# Reading a Minibinder Interface, Mutation by Mutation

The target was the reverse transcriptase RNase H-like domain-containing protein from Austropuccinia psidii MF-1.

Target sequence: MRDAYERIRHELTNAPVLTFPDFELPFKLYIDVSCSQGLGGALHQRQIVDGEPREGVICYISRQLKDSEARSGATQTEFLFLVWALEKLHYCLEGAVFEVYTDCTSLKSLLNMKTTNRHMLRWQMVIQEYRGNMTCRWP

Starting minibinder, the first current lead: MRRRRRRARRSANFFKFASKLLKLMKKNGYSEEDQLALREALLSAFKLASSSPNPSLLIHINEVDDKTEIIVILRDPNNERVFRFVSN

Backbone model:
């Protein structure tokens, strides 16, 4: 908890000015699972402010990995965090158009994979709820 | 006329954003007292945005030990106010 707070303060030093979201505009969800504190992400939005395009930060999200989750592979961890982020940000993202930025190239194949694994099926179902409104951006 | 439209849209966006963040609090079991305190923090941020040249508001939603933590940092050039809410 204290480490997350100190990280937030550091980011404020050079972070863009935070703006309130415009729910008629698309959002950008950035996912970073290589964060030293666990799982991190940020919800952004590009708005026109005084005639100029400007990208602002709506909020930051983070989650500590449980011991059982830390034993999972990096691909499963990225899938888990995307599901978690969608659930936590549901009220901002429901009915909204948004892009997900992640460096996990295998996430695309995981969404299309046929599986009997209960965790994977549940994760695919959660993501499918947003499929009509979500676009994934890969490196 | 454009100025009037922009202020109305900014107010509507603020109220919608505040409502959605409060729904997140309610889903995660925060007390009515915490919900009221968050509303007041967001109102302060809205007022600051109207009167300060470089206001900032930072919101961090964190999860540790199955509890949700919401941190709100409100900053103007010379002041920083931090609000911290932890779910049950």
């Amino acid at each position: 908890m204290r480490d997350a707070y100190e990280r937030i303060r550091h980011e404020l030093t050079n972070a863009p000015v935070l703006t309130f979201p415009d729910f008629e505009l698309p959002f950008k969800l950035y996912i970073d699972v290589s964060c030293s504190q666990g799982l991190g992400g940020a919800l952004h939005q590009r708005q026109i402010v005084d005639g100029e395009p400007r990208e602002g930060v709506i909020c930051y999200i983070s989650r500590q990995l449980k011991d059982s989750e830390a034993r999972s592979g990096a691909t499963q961890t990225e899938f888990l965090f995307l599901v978690w982020a969608l659930e936590k940000l549901h009220y901002c993202l429901e009915g909204a158009v948004f892009e997900v930025y992640t460096d996990c190239t295998s996430l695309k194949s995981l969404l299309n994979m046929k599986t009997t694994n209960r965790h994977m099926l549940r994760w695919q179902m959660v993501i499918q709820e947003y499929r009509g409104n979500m676009t994934c951006r890969w490196p | 006329m454009r100025r009037r439209r922009r202020r109305a849209r900014r107010s509507a966006n603020f109220f919608k954003f505040a409502s959605k963040l409060l729904k997140l609090m309610k889903k995660n079991g925060y007390s009515e007292e915490d919900q009221l305190a968050l509303r007041e923090a967001l109102l302060s941020a809205f007022k600051l945005a109207s009167s300060s040249p470089n206001p900032s508001l930072l919101i961090h939603i964190n999860e540790v030990d199955d509890k949700t933590e919401i941190i709100v940092i409100l900053r103007d050039p010379n002041n920083e106010r931090v609000f911290r809410f932890v779910s049950n």

Every structure described here, and every effect on binding, was computed by a model; none was measured in an experiment.

## Strands 1 and 2, with Helix 2 Alongside

The first variant carried p.Leu58Ser + p.Thr68Gln. In the current lead, binder Leu58 on strand 1 lay against target Leu12 and Tyr60, while Thr68 on strand 2 hydrogen-bonded to target Lys88. Predicted binding after p.Leu58Ser + p.Thr68Gln was the same, and the lead was kept. Ser58 only grazed Tyr60, and Gln68 came near Lys88 without a firm contact. Binder His60 also lost its hydrogen bond to target Ser62. The contacts do not explain why these losses carried no predicted cost.

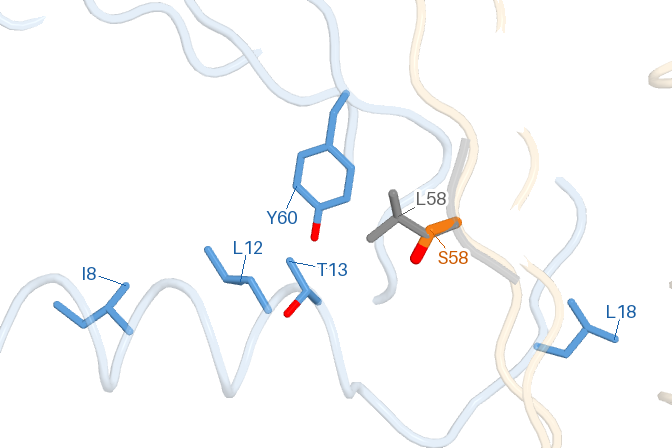
Close-up of p.Leu58Ser, old side chain gray and new one orange, with target residues including Leu12 and Tyr60 in blue. These views use one predicted model apiece and draw its polar contacts as dashes; the description keeps to bonds found in a majority of the models.

The next variant combined p.Phe46Thr + p.Arg75Phe. Binder Phe46, on helix 2, touched target Phe20. Arg75, on strand 2, lay along target Leu12 and hydrogen-bonded to its backbone. Computed affinity stood level with that of the current lead, which stayed in place. Thr46 still reached Phe20, but Phe75 held nothing steadily. Elsewhere, binder Arg9 lost a salt bridge to target Asp22 while binder Glu63 gained one to target Arg63, an exchange of charge pairs that may have helped balance the result.

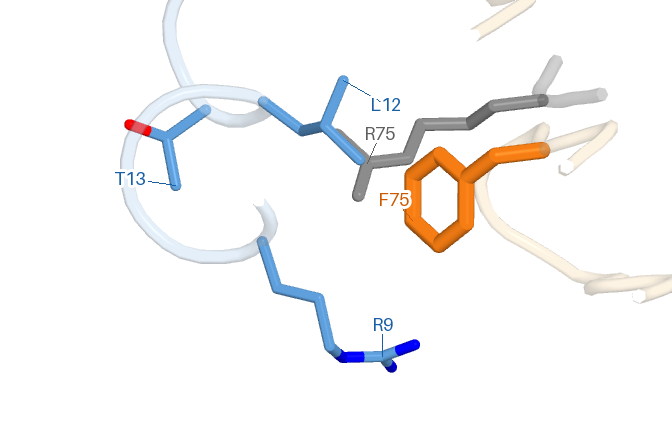
Close-up of p.Arg75Phe with target residues Arg9, Leu12 and Thr13.

## Helix 1 Across Phe23 and Tyr91

The third variant was p.Lys20Arg + p.Ile73Leu. On helix 1, binder Lys20 packed against target Phe23 and Tyr91 and hydrogen-bonded to the Tyr91 backbone. On strand 2, Ile73 sat against target Ile8 and Leu12. The predicted binding outlook was neutral, so the lead did not change. Arg20 kept the old contacts and added a salt bridge to target Glu94; Leu73 kept its greasy neighbors. Binder Asn13, however, lost its contacts with target Pro21 and Asp22, which may have offset the new charge pair.

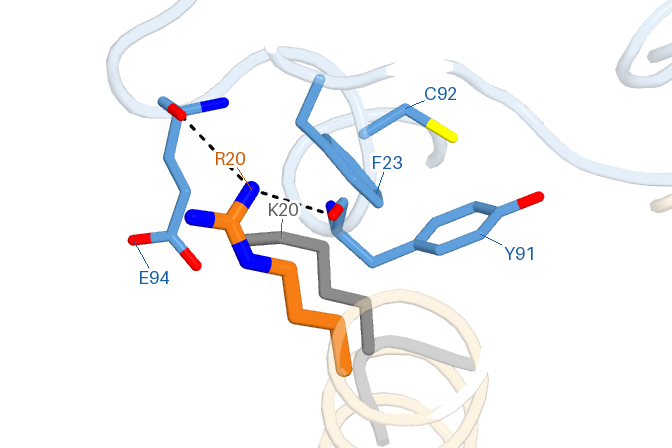
Close-up of p.Lys20Arg beside target residues Phe23, Tyr91 and Glu94.

Four mutations came next: p.Phe17Trp + p.Pro55Leu + p.Glu63Leu + p.Asp66Glu. Binder Phe17, on helix 1, filled a patch formed by target Phe20, Pro21, Phe23 and Ile58. Pro55, in a loop, sat near target Val17. Glu63, on strand 1, hydrogen-bonded to target Trp84 and formed a salt bridge with Lys88, and Asp66, in a loop, paired with target Lys66. With all four in place, predicted binding fell, and the variant was set aside. Trp17 kept the whole patch and added Cys92, Leu55 made only loose contact, and Glu66 preserved its salt bridge. Leu63 still packed on Trp84 but, being uncharged, could not pair with Lys88. That loss is a plausible contributor, though the four changes were not separated.

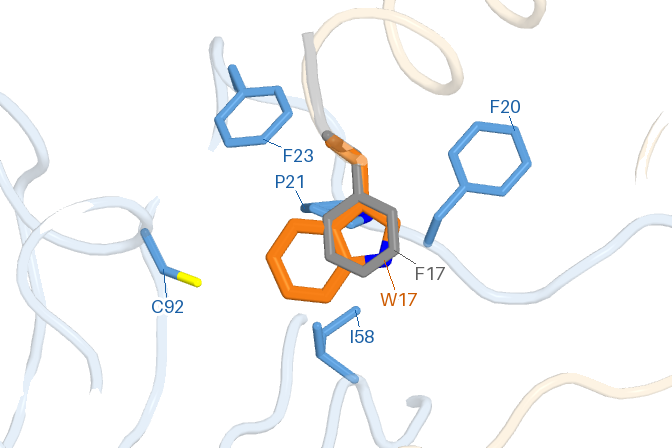
Close-up of p.Phe17Trp with target residues Phe20, Pro21, Phe23, Ile58 and Cys92.

Position 17 changed again in p.Phe17Tyr + p.Pro55Gln, starting from the same Phe17 patch and the same lightly placed Pro55. Predicted binding after these mutations was the same, and the lead stood. Tyr17 kept its four neighbors, reached target Tyr91 and Cys92, and hydrogen-bonded to Tyr91. The backbone of Gln55 bonded to that of target Leu18. Tyrosine probably worked here because it keeps the aromatic ring, while its hydroxyl adds a polar option.

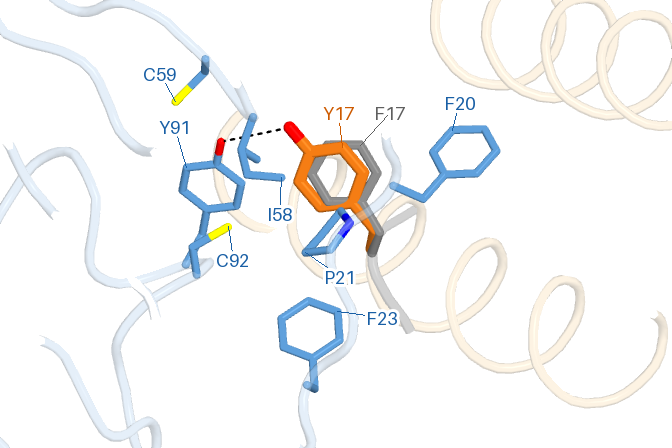
Close-up of p.Phe17Tyr among target residues including Phe20, Phe23, Tyr91 and Cys92.

The same tyrosine was then paired with a neighbor, in p.Asn13Gln + p.Phe17Tyr. Binder Asn13, on helix 1, had rested on target Pro21 and Asp22. Computed affinity again stood level with that of the current lead, which was retained. Gln13 stayed on Asp22 and hydrogen-bonded to the backbone of target Phe23, while Tyr17 again bonded to Tyr91 but let go of Phe20. Binder Arg6 lost a salt bridge to target Asp50, so gains and losses may have roughly cancelled.

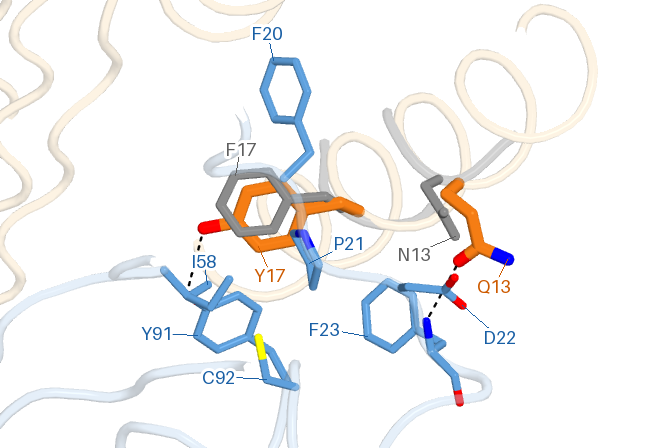
Close-up of p.Asn13Gln and p.Phe17Tyr with target residues including Asp22, Phe23 and Tyr91.

## Around the Edges: Helix 1, the Loop and Strand 3

The next variant held p.Arg9Met + p.Leu24Val + p.Pro55Ala + p.Glu69Ser. Binder Arg9, on helix 1, made a salt bridge with target Asp22. Leu24, farther along that helix, was loosely placed near target Lys88 and Tyr91; Pro55 was close to Val17; and Glu69, on strand 2, had no steady partner. The predicted binding outlook was negative, and the lead remained. Val24 packed on Tyr91, Ala55 made only light contacts, and Ser69 made none. Met9 has no charge to offer Asp22, which may have contributed, but the combination isolates no single cause.

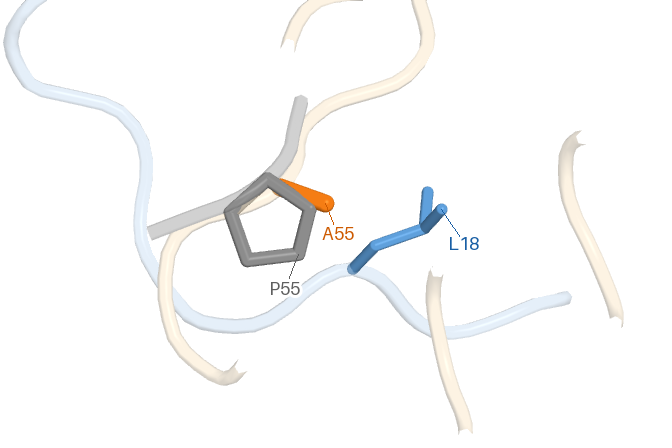
Close-up of p.Pro55Ala near target residue Leu18.

Another four-part variant joined p.Phe14Ile + p.Phe17Ala + p.Ala45Leu + p.Val82Leu. Binder Phe14 on helix 1 packed on target Phe20, and Phe17 covered its usual patch. Ala45 on helix 2 lay close to Phe20, and Val82 on strand 3 touched target Tyr5. With these mutations in place, predicted binding fell, leaving the lead unchanged. Ile14 and Leu45 both packed on Phe20, and Leu82 held Tyr5. Ala17, by contrast, kept only Pro21 and Phe23. Its small side chain probably left part of the patch uncovered, although the other changes may also have mattered.

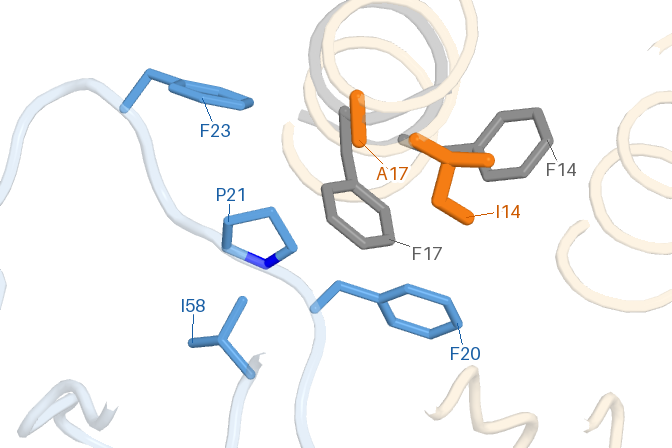
Close-up of p.Phe14Ile and p.Phe17Ala with target residues Phe20, Pro21, Phe23 and Ile58.

Next came p.Leu57Ala + p.Val82Met. Binder Leu57, on strand 1, had packed on target Leu18 and Phe20, and Val82 on Tyr5. Predicted binding after the two mutations was the same, so the lead was not replaced. Ala57 gave up Phe20 but kept Leu18, and Met82 stayed on Tyr5. Binder Pro55 and Ile59 gained contacts with target Val17 and Leu18, respectively, which may have compensated for the smaller side chain.

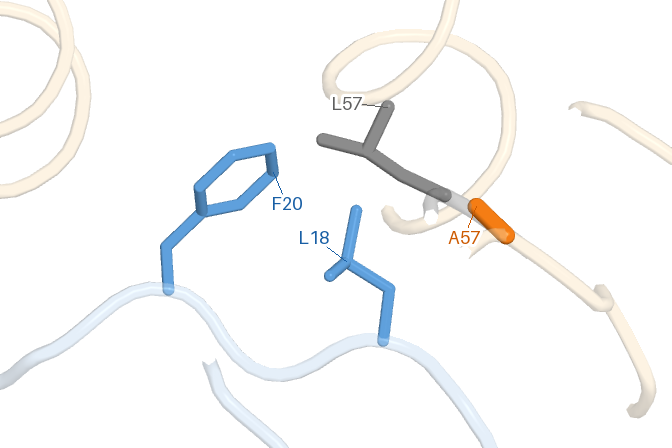
Close-up of p.Leu57Ala beside target residues Leu18 and Phe20.

## Helix 1 Beside Tyr91, and the Strands Facing It

The following variant contained p.Arg2Ser + p.Arg7Lys + p.Lys20Arg + p.Leu21Phe. Binder Arg2, near the N-terminus, and Arg7 and Leu21, on helix 1, had no steady target contacts; Lys20 had its familiar place on Phe23 and Tyr91. Computed affinity stood above that of the current lead, and this variant became the new lead. Phe21 now packed on Tyr91, and Arg20 also bonded to the backbone of Glu94, while Ser2 and Lys7 still touched nothing. An added aromatic contact is a reasonable explanation, but the four mutations were never tested apart.

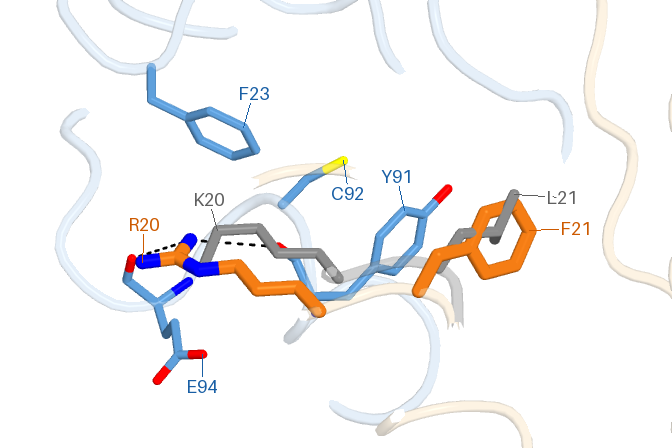
Close-up of p.Lys20Arg and p.Leu21Phe with target residues Phe23, Tyr91, Cys92 and Glu94.

On this new lead came p.Leu24Phe + p.Phe46Ala + p.Ile59Phe + p.Asp65Leu. Binder Leu24 now packed on target Tyr91, Phe46 on Phe20 and Ile59, on strand 1, on Cys59, while Asp65, in a loop, was only near Gln64. The predicted binding outlook was negative, and the lead held. Phe24 covered both Lys88 and Tyr91, Phe59 kept its place, and Leu65 gained nothing firm. Ala46 lost Phe20 altogether. Missing bulk there may have hurt, though the larger side chain at position 59 cannot be excluded.

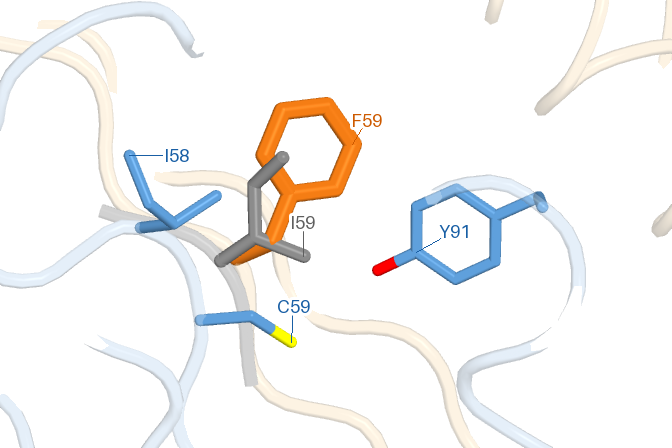
Close-up of p.Ile59Phe with target residues Ile58, Cys59 and Tyr91.

The next variant was p.Arg9Ser + p.Ile73Pro. In the lead, binder Arg9 formed salt bridges with target Asp22 and Glu24, and Ile73 packed on Ile8 and Leu12. With both mutations in place, predicted binding fell by a large margin, and the lead was kept. Ser9 had no steady contact, and Pro73 retained only Leu12. Losing a positive charge beside two acidic residues is one likely cause; proline, which often disrupts strands, is another. The pair does not separate them.

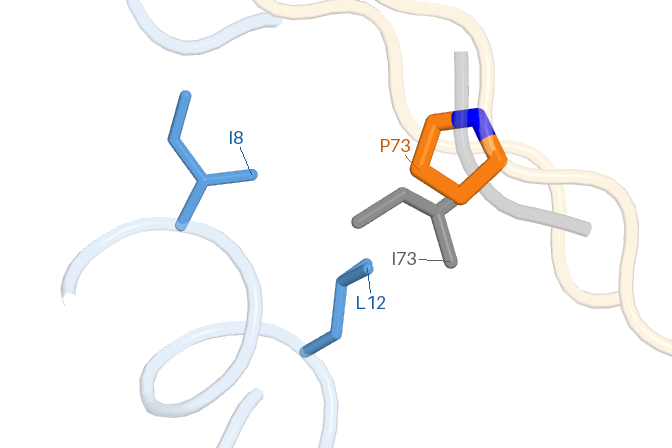
Close-up of p.Ile73Pro with target residues Ile8 and Leu12.

## Returning to the Strands and Helix 1

Position 73 changed again in p.Leu57Phe + p.Ile73His. Binder Leu57 was then packed on target Thr19 and Phe20, and Ile73 on Ile8 and Leu12. Predicted binding after these mutations was the same, and the lead stayed. Phe57 added Leu18 to its neighbors, whereas His73 lost Ile8. The extra aromatic surface may have made up for the poorer greasy contact.

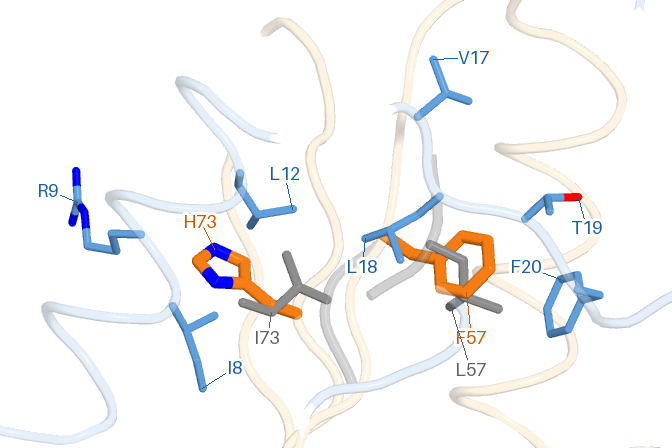
Close-up of p.Leu57Phe and p.Ile73His with target residues including Ile8, Leu12, Leu18 and Phe20.

Then came p.Phe17Tyr + p.Arg20Lys + p.Ile59Val + p.Asn79Gly. Binder Phe17 covered target Phe20, Pro21, Phe23 and Tyr91; Arg20 lay on Phe23, Tyr91 and Glu94; Ile59 packed on Cys59; and Asn79, on strand 3, was free of contacts. Computed affinity stood level with that of the lead, which was retained. Tyr17 and Val59 kept their neighbors, and Gly79 still had none. Lys20 lost its backbone hydrogen bonds but made a salt bridge with Glu94, suggesting that a positive charge matters more here than which basic residue carries it.

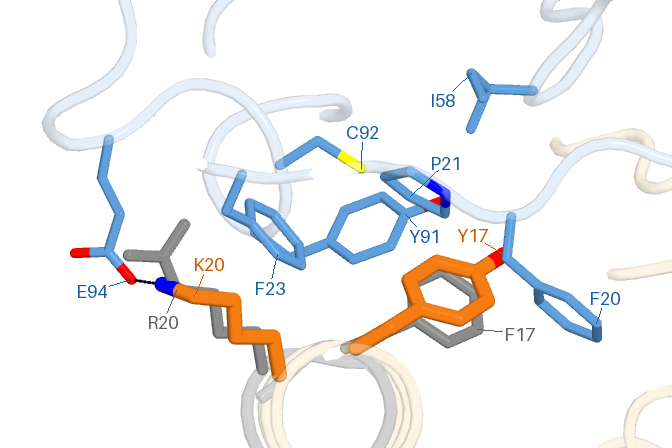
Close-up of p.Phe17Tyr and p.Arg20Lys with target residues including Phe23, Tyr91 and Glu94.

The next variant was p.Asn13Glu + p.Lys16Arg. Binder Asn13 hydrogen-bonded to the backbone of target Phe23, and Lys16, also on helix 1, packed on the same residue. The predicted binding outlook was negative, and the lead did not change. Arg16 kept its contact with Phe23, but Glu13 brought a negative charge close to target Asp22. Repulsion between like charges is the likely reason.

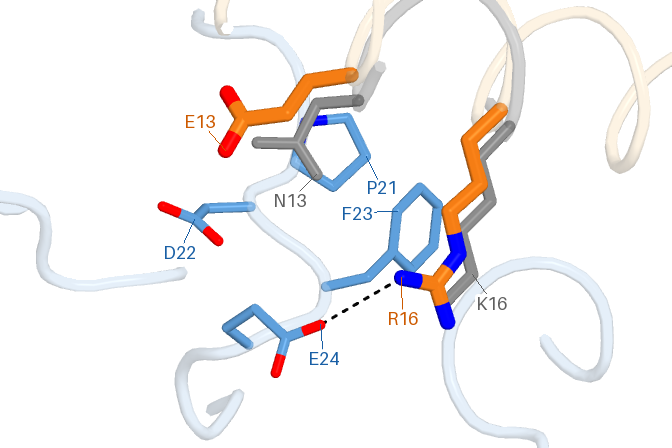
Close-up of p.Asn13Glu and p.Lys16Arg with target residues Pro21, Asp22, Phe23 and Glu24.

Two aromatic residues were replaced together in p.Phe17Asp + p.Phe46Ala. Binder Phe17 still covered Phe20, Pro21, Phe23 and Tyr91, and Phe46 packed on Phe20. With the mutations in place, predicted binding fell steeply, and the lead remained. The model could not place this variant reliably on the target, so its new contacts cannot be read. A charged side chain on a largely greasy patch, together with lost aromatic bulk, is a probable cause, with the two effects unseparated.

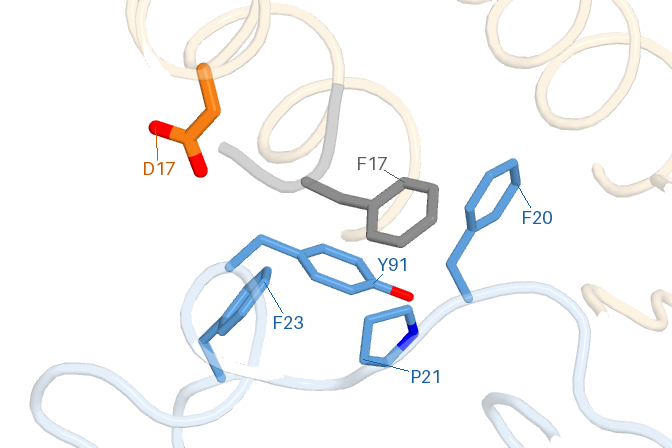
Close-up of p.Phe17Asp, laid onto the earlier design's pose, with target residues Phe20, Pro21, Phe23 and Tyr91.

The last variant combined p.Leu24Phe + p.Val82Phe. In the lead, binder Leu24 packed on Tyr91, and Val82 on Tyr5. Predicted binding after both mutations was stronger, and the variant became the lead. Phe24 covered Lys88 as well as Tyr91, while Phe82 remained on Tyr5. Larger aromatic surfaces at both sites probably helped, but their shares are unknown.

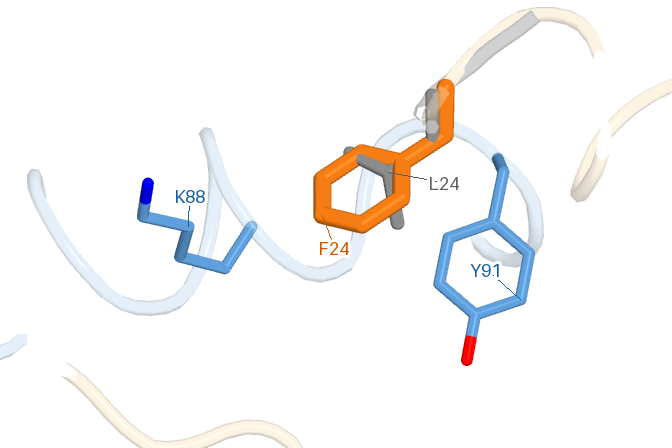
Close-up of p.Leu24Phe with target residues Lys88 and Tyr91.

This last variant was the best design overall, with predicted binding far stronger than that of the starting minibinder.

Final sequence: MSRRRRKARRSANFFKFASRFLKFMKKNGYSEEDQLALREALLSAFKLASSSPNPSLLIHINEVDDKTEIIVILRDPNNERFFRFVSN

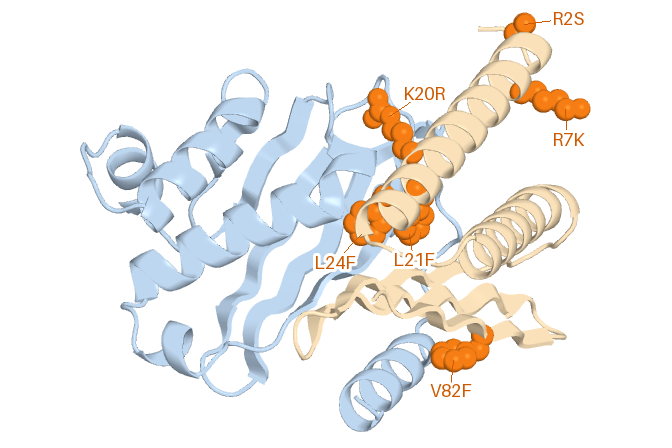
The whole final complex, target pale blue and binder pale orange, with side chains that differ from the start shown as orange spheres.

## What This Target Wants from a Binder

The predictions favor a helix 1 that presents an aromatic residue at position 17 to target Phe20, Pro21 and Phe23. Phenylalanine and tyrosine both served; alanine and aspartate appeared only in weaker combinations. Nearby, phenylalanine at positions 21 and 24 suits Tyr91, though each arrived with other changes, and Phe24 also appeared in a losing group.

Charge should complement the target. A basic residue at position 20 suits the area around Tyr91 and Glu94, with lysine and arginine both acceptable. Arginine at position 9 can pair with Asp22 and Glu24, and both variants that removed it were predicted to be weaker, though never by that change alone. Position 13 is better polar and uncharged than acidic, given Asp22 nearby. Glu63 is worth keeping for Trp84 and Lys88, although its replacement was tested only within a group.

On helix 2, position 46 tolerated threonine, while alanine there appeared only in losing combinations. The strands leave more room: position 57 accepted alanine or phenylalanine, and position 73 accepted leucine or histidine, but proline at 73 is best avoided as a precaution. At position 82, a greasy side chain suits Tyr5, and phenylalanine was part of the best design.